Client: The target is a Brix domain-containing protein from Candidatus Micrarchaeota: MAVYITTSKNPSQKTKTLCKAFSKLLPGSLSENRGRKGIEQIFMRAKLLGKSRVMLVYETDSLPSRICFMKIKAHSWEWAGAEIAISKFRVFRIPAELPDEIAANGPRGKEFDVLFDFDKPEGEDFIELRCERKNLSFIHRGKKLMELVL

The starting nanobody, numbered sequentially along its chain, is: QVQLVESGGGLVQAGDSLRLACAASGITFSNYEMGWFRQAPGKEREYIARINKDGSKTYYADSVKGRYTISRDNAKNTAYLQMNSLKPEDTANYYCAARKQYFLSVYEELFDYWGQGTQVTVSS

Modelled complex:
Amino acid sequence: MAVYITTSKNPSQKTKTLCKAFSKLLPGSLSENRGRKGIEQIFMRAKLLGKSRVMLVYETDSLPSRICFMKIKAHSWEWAGAEIAISKFRVFRIPAELPDEIAANGPRGKEFDVLFDFDKPEGEDFIELRCERKNLSFIHRGKKLMELVL
Amino acid sequence: QVQLVESGGGLVQAGDSLRLACAASGITFSNYEMGWFRQAPGKEREYIARINKDGSKTYYADSVKGRYTISRDNAKNTAYLQMNSLKPEDTANYYCAARKQYFLSVYEELFDYWGQGTQVTVSS
Repeated sequence: MAVYITTSKNPSQKTKTLCKAFSKLLPGSLSENRGRKGIEQIFMRAKLLGKSRVMLVYETDSLPSRICFMKIKAHSWEWAGAEIAISKFRVFRIPAELPDEIAANGPRGKEFDVLFDFDKPEGEDFIELRCERKNLSFIHRGKKLMELVL
Repeated sequence: QVQLVESGGGLVQAGDSLRLACAASGITFSNYEMGWFRQAPGKEREYIARINKDGSKTYYADSVKGRYTISRDNAKNTAYLQMNSLKPEDTANYYCAARKQYFLSVYEELFDYWGQGTQVTVSS
């Protein structure tokens, strides 16, 4: 599992903040500025970096509103799954040290497990992604690290 | 080989109507959402309309709402754009586009295939 995180072109600061938070909470992920890259250049960049997914955060009225996923293959890519709608998000305190594993649970856990391409945790210390119908929460040892309202 | 070919563009007067067609080949047309975009000289490409796979839902940008109607004929593998009450600011190269994956977002990069465009020029 490894996610390359970027945005639509010319993103707002709120979108950049969300992407930075994702990069801290999704093990093995990397967030980069979109710059002038087109979709094929994003594919090549993610492939070079060994990422299995691209997460693209799109905006409405300069606010992050939609997340679309690319599935990276050896010589091609395709759009993966349904887009995720976001109405708002909140970042809490994110510790400097977090486990390098994550697991999705809750009613929509399987959906997000496929979208992010999560590996099954080998240990017992991992970040929990709690996947409810209208809410995603990143949690570690009972403390909420980020929440997205869907 | 996938091809989208626009036709029906031309020079018209303000207030006129014009109908564009987009003929598709090389895809299973009924599996694709169709959209129309336009690009005026010196401007970025602008989303204007889209229609879902079976034609039951249509969507429009505010700039054309009430004046343009998107439609499709899946038996003929063709999408259409009816443009009424044309204004000089509608002058642009008009492109059809197709995508298999449904998105609410209309960023042009979310569309898989594009036509070459047909020019519409509206004189005052």

Consultant: All structures and binding effects here are model predictions, so experiments might show something different.

Client: What does the first step, Leu104→Trp in the binder's CDR3 loop, do?

Consultant: It is predicted to stabilize the complex, and Trp104 is carried forward. Both leucine and tryptophan lie against the target's Arg66 and hydrogen-bond to its Glu83 through the backbone. With the partners unchanged, the gain probably comes from a better fit: a broad aromatic ring can cover more of an arginine and interact favorably with its positive charge.

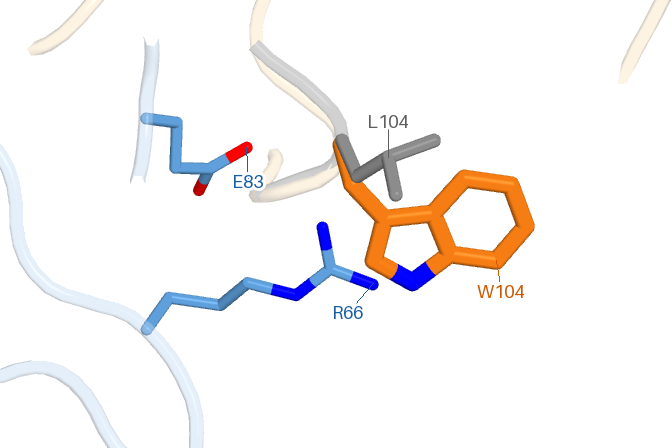
Leu104→Trp beside the target's Arg66 and Glu83, with the old side chain gray, the new one orange and target residues blue. In every panel, a dashed line is a polar contact in that particular model; the discussion ignores those that don't recur across predictions.

Client: What about its neighbor, with Phe103→Leu?

Consultant: The modelled interaction gets much weaker, so Phe103 stays. Its ring rests against the target's Cys68, Trp79 and Glu83, whereas the leucine variant has no reliable predicted placement. Leucine is hydrophobic too, which suggests that this patch also needs the size or flat shape of a ring.

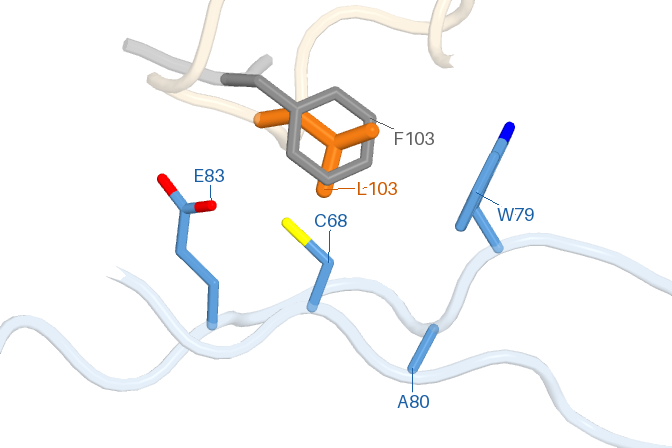
Phe103→Leu with the target's Cys68, Trp79, Ala80 and Glu83.

Client: And Phe103→Val?

Consultant: This is predicted to destabilize the complex severely and is dropped. The binding geometry is again uncertain. Valine is short and branches close to the backbone, so it probably cannot span the target's Cys68 and Trp79 as phenylalanine does.

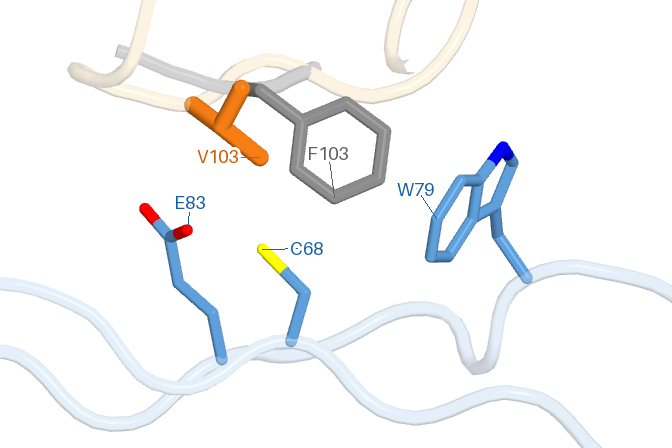
Phe103→Val with the target's Cys68, Trp79 and Glu83.

Client: Further along CDR3, how does Glu109→Ser fare?

Consultant: The modelled interaction becomes far weaker, and Glu109 remains. The glutamate forms a salt bridge with the target's Arg34, touches Ile39 and Tyr58, and hydrogen-bonds to that tyrosine. The serine variant yields no dependable arrangement to inspect, but a short, neutral side chain cannot make the salt bridge, a likely reason for the loss.

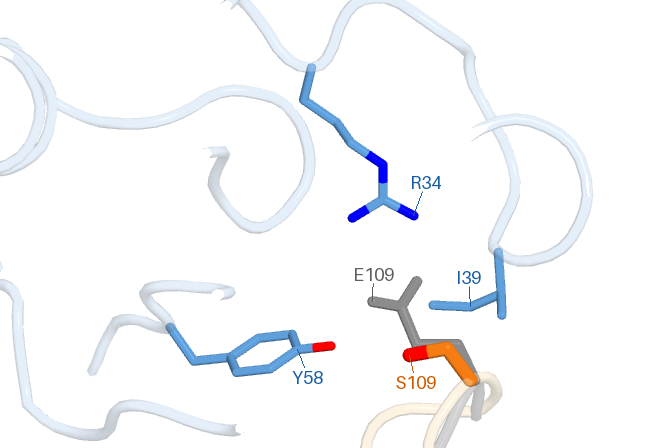
Glu109→Ser laid onto the earlier design's pose, with the target's Arg34, Ile39 and Tyr58.

Client: What happens with Ser105→Phe?

Consultant: Predicted stability is about unchanged, so the best design so far keeps Ser105. Serine hydrogen-bonds to the target's Glu83 through both its backbone and its side chain. Phenylalanine gives that up and leans on the target's Tyr58 and Arg66 instead. Meanwhile, the binder's Tyr107 loses its contact with the target's Ser8 and its hydrogen bond to the Glu59 backbone. The new packing seems to roughly offset these losses.

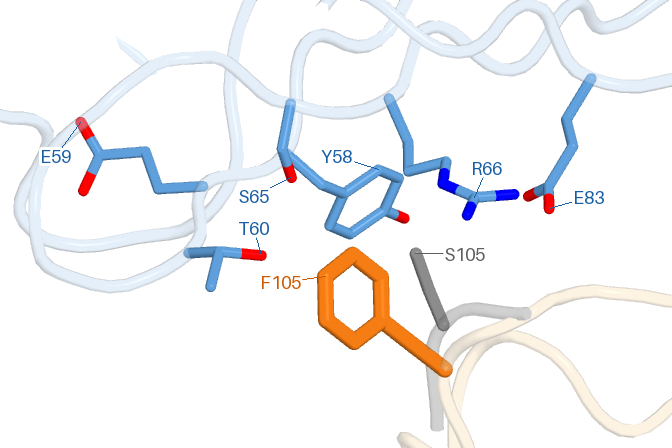
Ser105→Phe with the target's Tyr58, Glu59, Thr60, Ser65, Arg66 and Glu83.

Client: What is the effect of Trp104→Arg?

Consultant: It is predicted to destabilize the complex, and tryptophan stays. Arginine retains the contact with the target's Arg66 and the backbone hydrogen bond to Glu83, but it puts a positive charge close to that of Arg66. Repulsion is the likely cost.

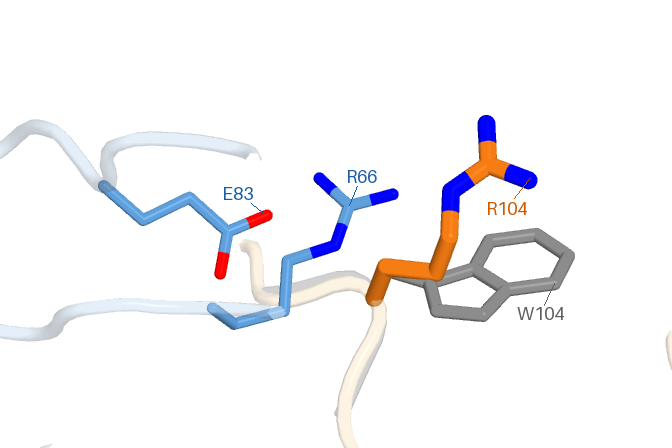
Trp104→Arg beside the target's Arg66 and Glu83.

Client: And Trp104→Phe?

Consultant: The modelled interaction holds about steady, and Trp104 is retained. Phenylalanine meets the target's Arg66 and keeps the same backbone bond to Glu83. With both rings outperforming leucine and arginine, the useful feature appears to be an uncharged aromatic face, rather than anything unique to tryptophan.

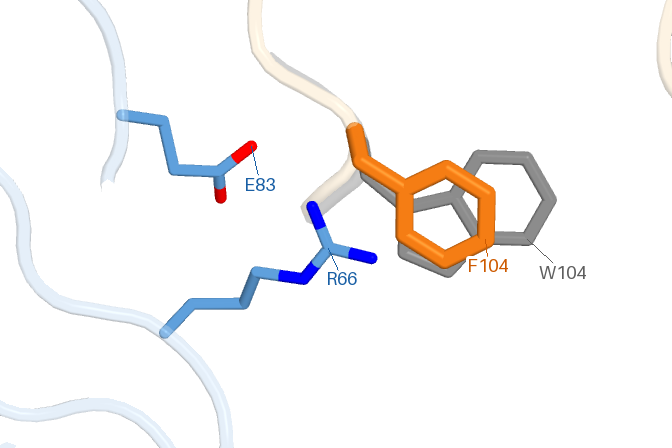
Trp104→Phe beside the target's Arg66 and Glu83.

Client: The next step is Tyr107→Lys. How does it compare?

Consultant: A large destabilization is predicted, so it is set aside. The binder's tyrosine sits against the target's Ser8 and Tyr58 and hydrogen-bonds to the backbone of Glu59. The lysine variant cannot be placed with confidence. A flexible, charged chain is presumably a poor substitute for a ring against Tyr58.

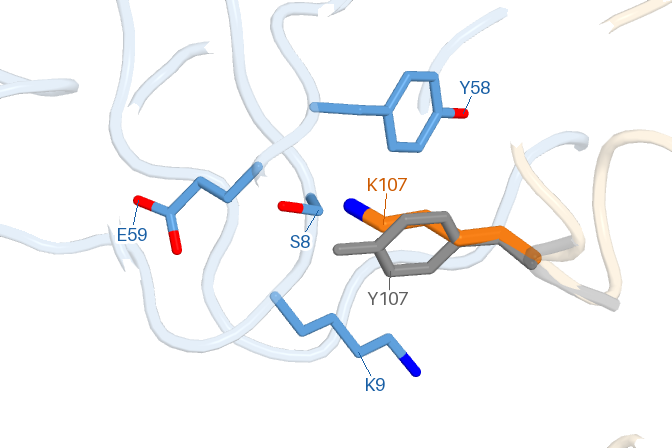
Tyr107→Lys laid onto the earlier design's pose, with the target's Ser8, Lys9, Tyr58 and Glu59.

Client: What does Phe103→Ala do?

Consultant: It weakens the modelled interaction greatly and is discarded. Removing the ring leaves only a methyl group to face the target's Cys68, Trp79 and Glu83, and no trustworthy binding mode emerges. Together with leucine and valine, this points to Phe103 as an anchor that smaller aliphatic residues cannot replace.

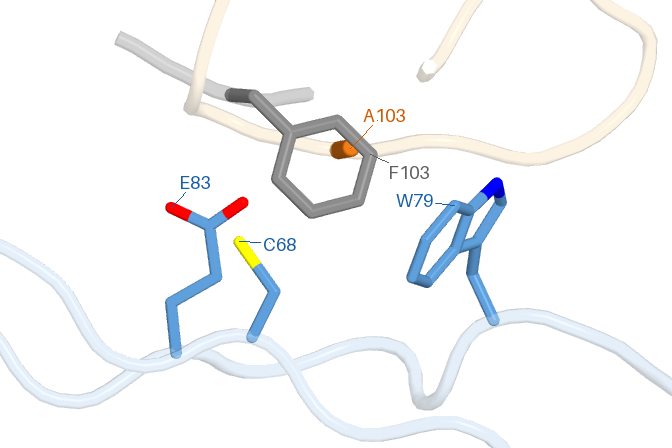
Phe103→Ala with the target's Cys68, Trp79 and Glu83.

Client: How about Ser105→Tyr?

Consultant: The complex is predicted to be much less stable, so serine stays. Its side-chain bond to the target's Glu83 is given up, and the variant's position on the target is unclear. Phenylalanine was tolerated here, so bulk alone is not the explanation. The added hydroxyl may be hard to accommodate, but the contacts do not settle it.

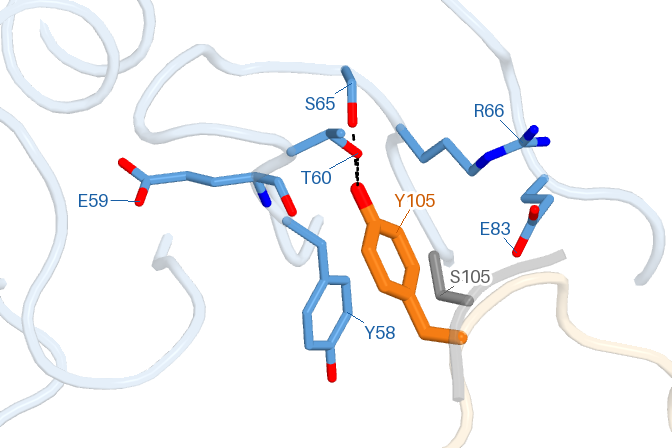
Ser105→Tyr with the target's Tyr58, Glu59, Thr60, Ser65, Arg66 and Glu83.

Client: What comes of Tyr107→Asp?

Consultant: The modelled interaction weakens sharply, and the mutation is not kept. This variant also lacks a reliable geometry. Aspartate has no ring to offer the target's Tyr58 and could bring negative charge near Glu59. Since lysine also fares badly, the missing ring may matter more than the sign of the charge.

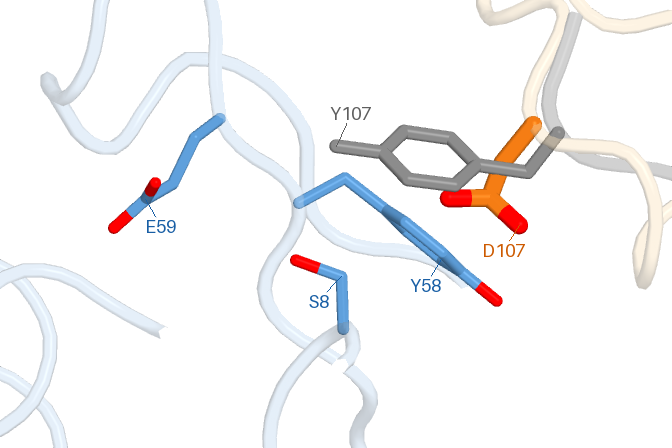
Tyr107→Asp with the target's Ser8, Tyr58 and Glu59.

Client: And Tyr107→Phe?

Consultant: This is predicted to stabilize the complex, and Phe107 joins Trp104 in the best design so far. The ring stays against the target's Tyr58 and now reaches Arg66, giving up Ser8 and the hydrogen bond to the Glu59 backbone. The binder's Gln101 also loses its hydrogen bond to the backbone of the target's Gly81. Without the hydroxyl, the ring may be free to settle into a position that is worth more than those bonds.

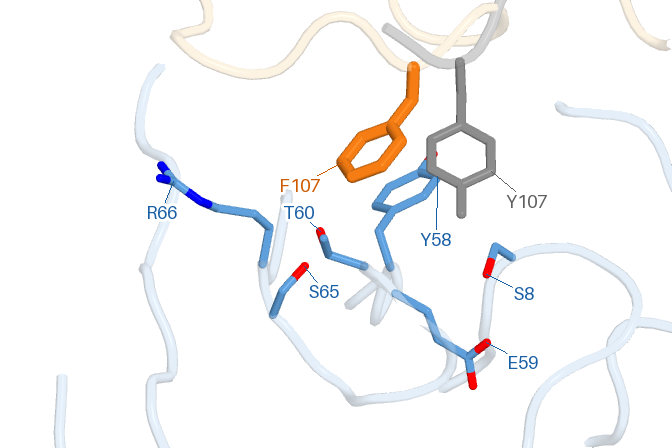
Tyr107→Phe with the target's Ser8, Tyr58, Glu59, Thr60, Ser65 and Arg66.

Client: What does Glu109→Asp do on that background?

Consultant: The modelled interaction gets stronger, and Asp109 is carried forward. Aspartate preserves the salt bridge to the target's Arg34, the contacts with Ile39 and Tyr58, and the hydrogen bond to Tyr58. The contacts therefore do not explain the gain, though a shorter acid may have less flexibility to lose on binding. Set beside serine, it suggests that shortening is acceptable as long as the carboxylate remains.

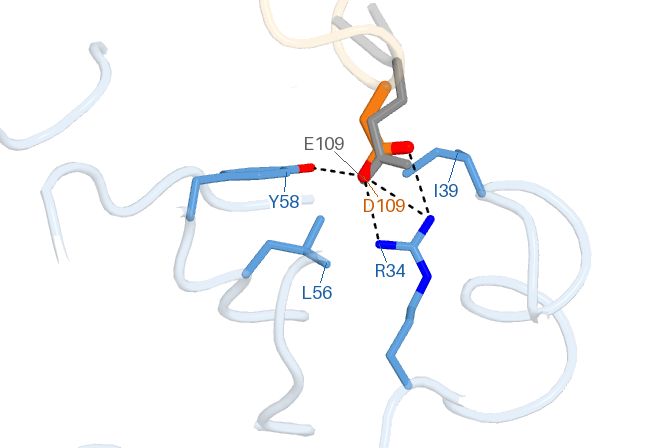
Glu109→Asp with the target's Arg34, Ile39, Leu56 and Tyr58.

Client: With Asp109 in place, what about the reversal, Phe107→Tyr?

Consultant: It is predicted to destabilize the complex, so Phe107 stays. Tyrosine regains the target's Ser8 and the Glu59 backbone bond but leaves Arg66. The binder's Gln101 recovers its bond to the target's Gly81 while losing touch with Trp79, and the binder's Leu110 picks up Tyr58. Phenylalanine is thus favored with either acid at 109, a reminder that extra hydrogen bonds need not improve an interface.

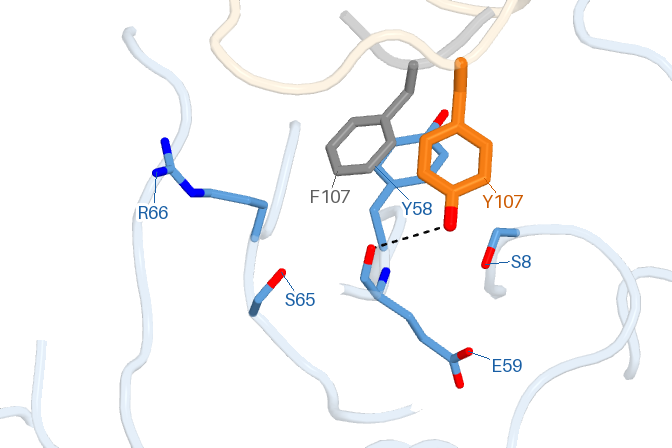
Phe107→Tyr with the target's Ser8, Tyr58, Glu59, Ser65 and Arg66.

Client: How does Ser105→Leu turn out?

Consultant: The modelled interaction gets far weaker, and Ser105 is kept. Leucine trades the hydrogen bonds to the target's Glu83 for contact with Tyr58 and Arg66. Elsewhere in the binder, Phe107 shifts from the target's Arg66 to Ser8, Gln101 leaves Trp79 and bonds to the Gly81 backbone, and Leu110 meets Tyr58. Leucine may be displacing Phe107 without making up for the lost bonds. Phenylalanine at 105 made a similar trade and broke even, but it is aromatic and had Tyr107 as its neighbor.

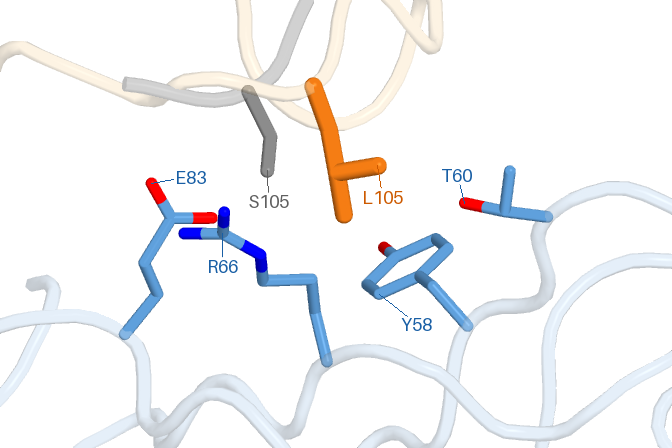
Ser105→Leu with the target's Tyr58, Thr60, Arg66 and Glu83.

Client: And Phe107→Arg?

Consultant: It is predicted to destabilize the complex heavily and is not adopted. The ring that lay against the target's Tyr58 and Arg66 is gone, and the variant has no well-defined placement. Repulsion from Arg66 could contribute, but lysine, aspartate and arginine all do poorly here, so the shared problem is probably replacing a ring with a charged group.

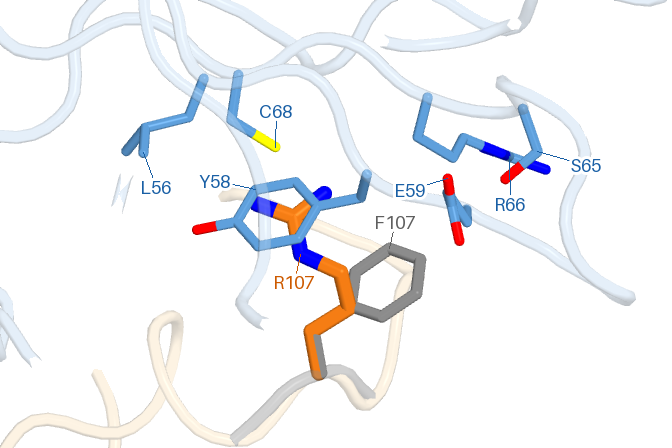
Phe107→Arg laid onto the earlier design's pose, with the target's Leu56, Tyr58, Glu59, Ser65, Arg66 and Cys68.

Client: Which design is best overall?

Consultant: The one carrying Leu104→Trp/Tyr107→Phe/Glu109→Asp. Its modelled interaction is much stronger than that of the starting nanobody, and its interface is predicted with confidence. Its sequence is: QVQLVESGGGLVQAGDSLRLACAASGITFSNYEMGWFRQAPGKEREYIARINKDGSKTYYADSVKGRYTISRDNAKNTAYLQMNSLKPEDTANYYCAARKQYFWSVFEDLFDYWGQGTQVTVSS

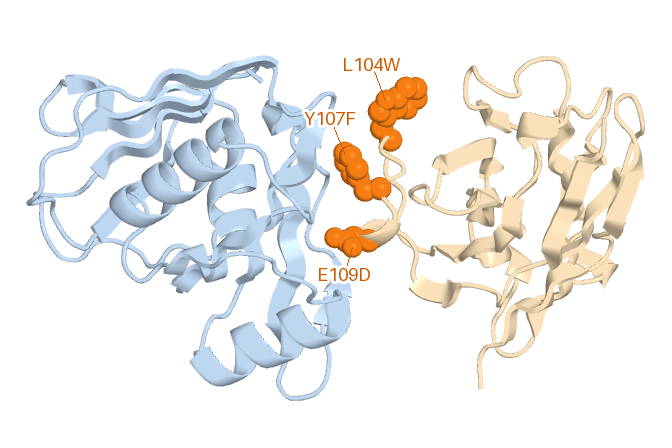
The whole final complex, with the target pale blue, the binder pale orange and the side chains that differ from the start as orange spheres.

Client: So what does this target want from a binder?

Consultant: The predictions favor a CDR3 that lays aromatic rings across the target's strands and secures them with well-placed polar groups. Binder position 103 wants phenylalanine against the target's Cys68 and Trp79. Position 104 wants tryptophan or phenylalanine against Arg66, with its backbone bonded to Glu83. Position 107 prefers phenylalanine to tyrosine, contacting Tyr58 and Arg66. Serine suits 105, where it bonds to Glu83, and 109 wants an acid, preferably aspartate, to pair with Arg34 and bond to Tyr58. The binder's Gln101 touches the target's Trp79, and its Leu110 touches Cys68 and Trp79, though neither position was varied.

The predictions argue against smaller aliphatic residues at 103, arginine at 104, leucine or tyrosine at 105, charge of either sign at 107, and losing the carboxylate at 109.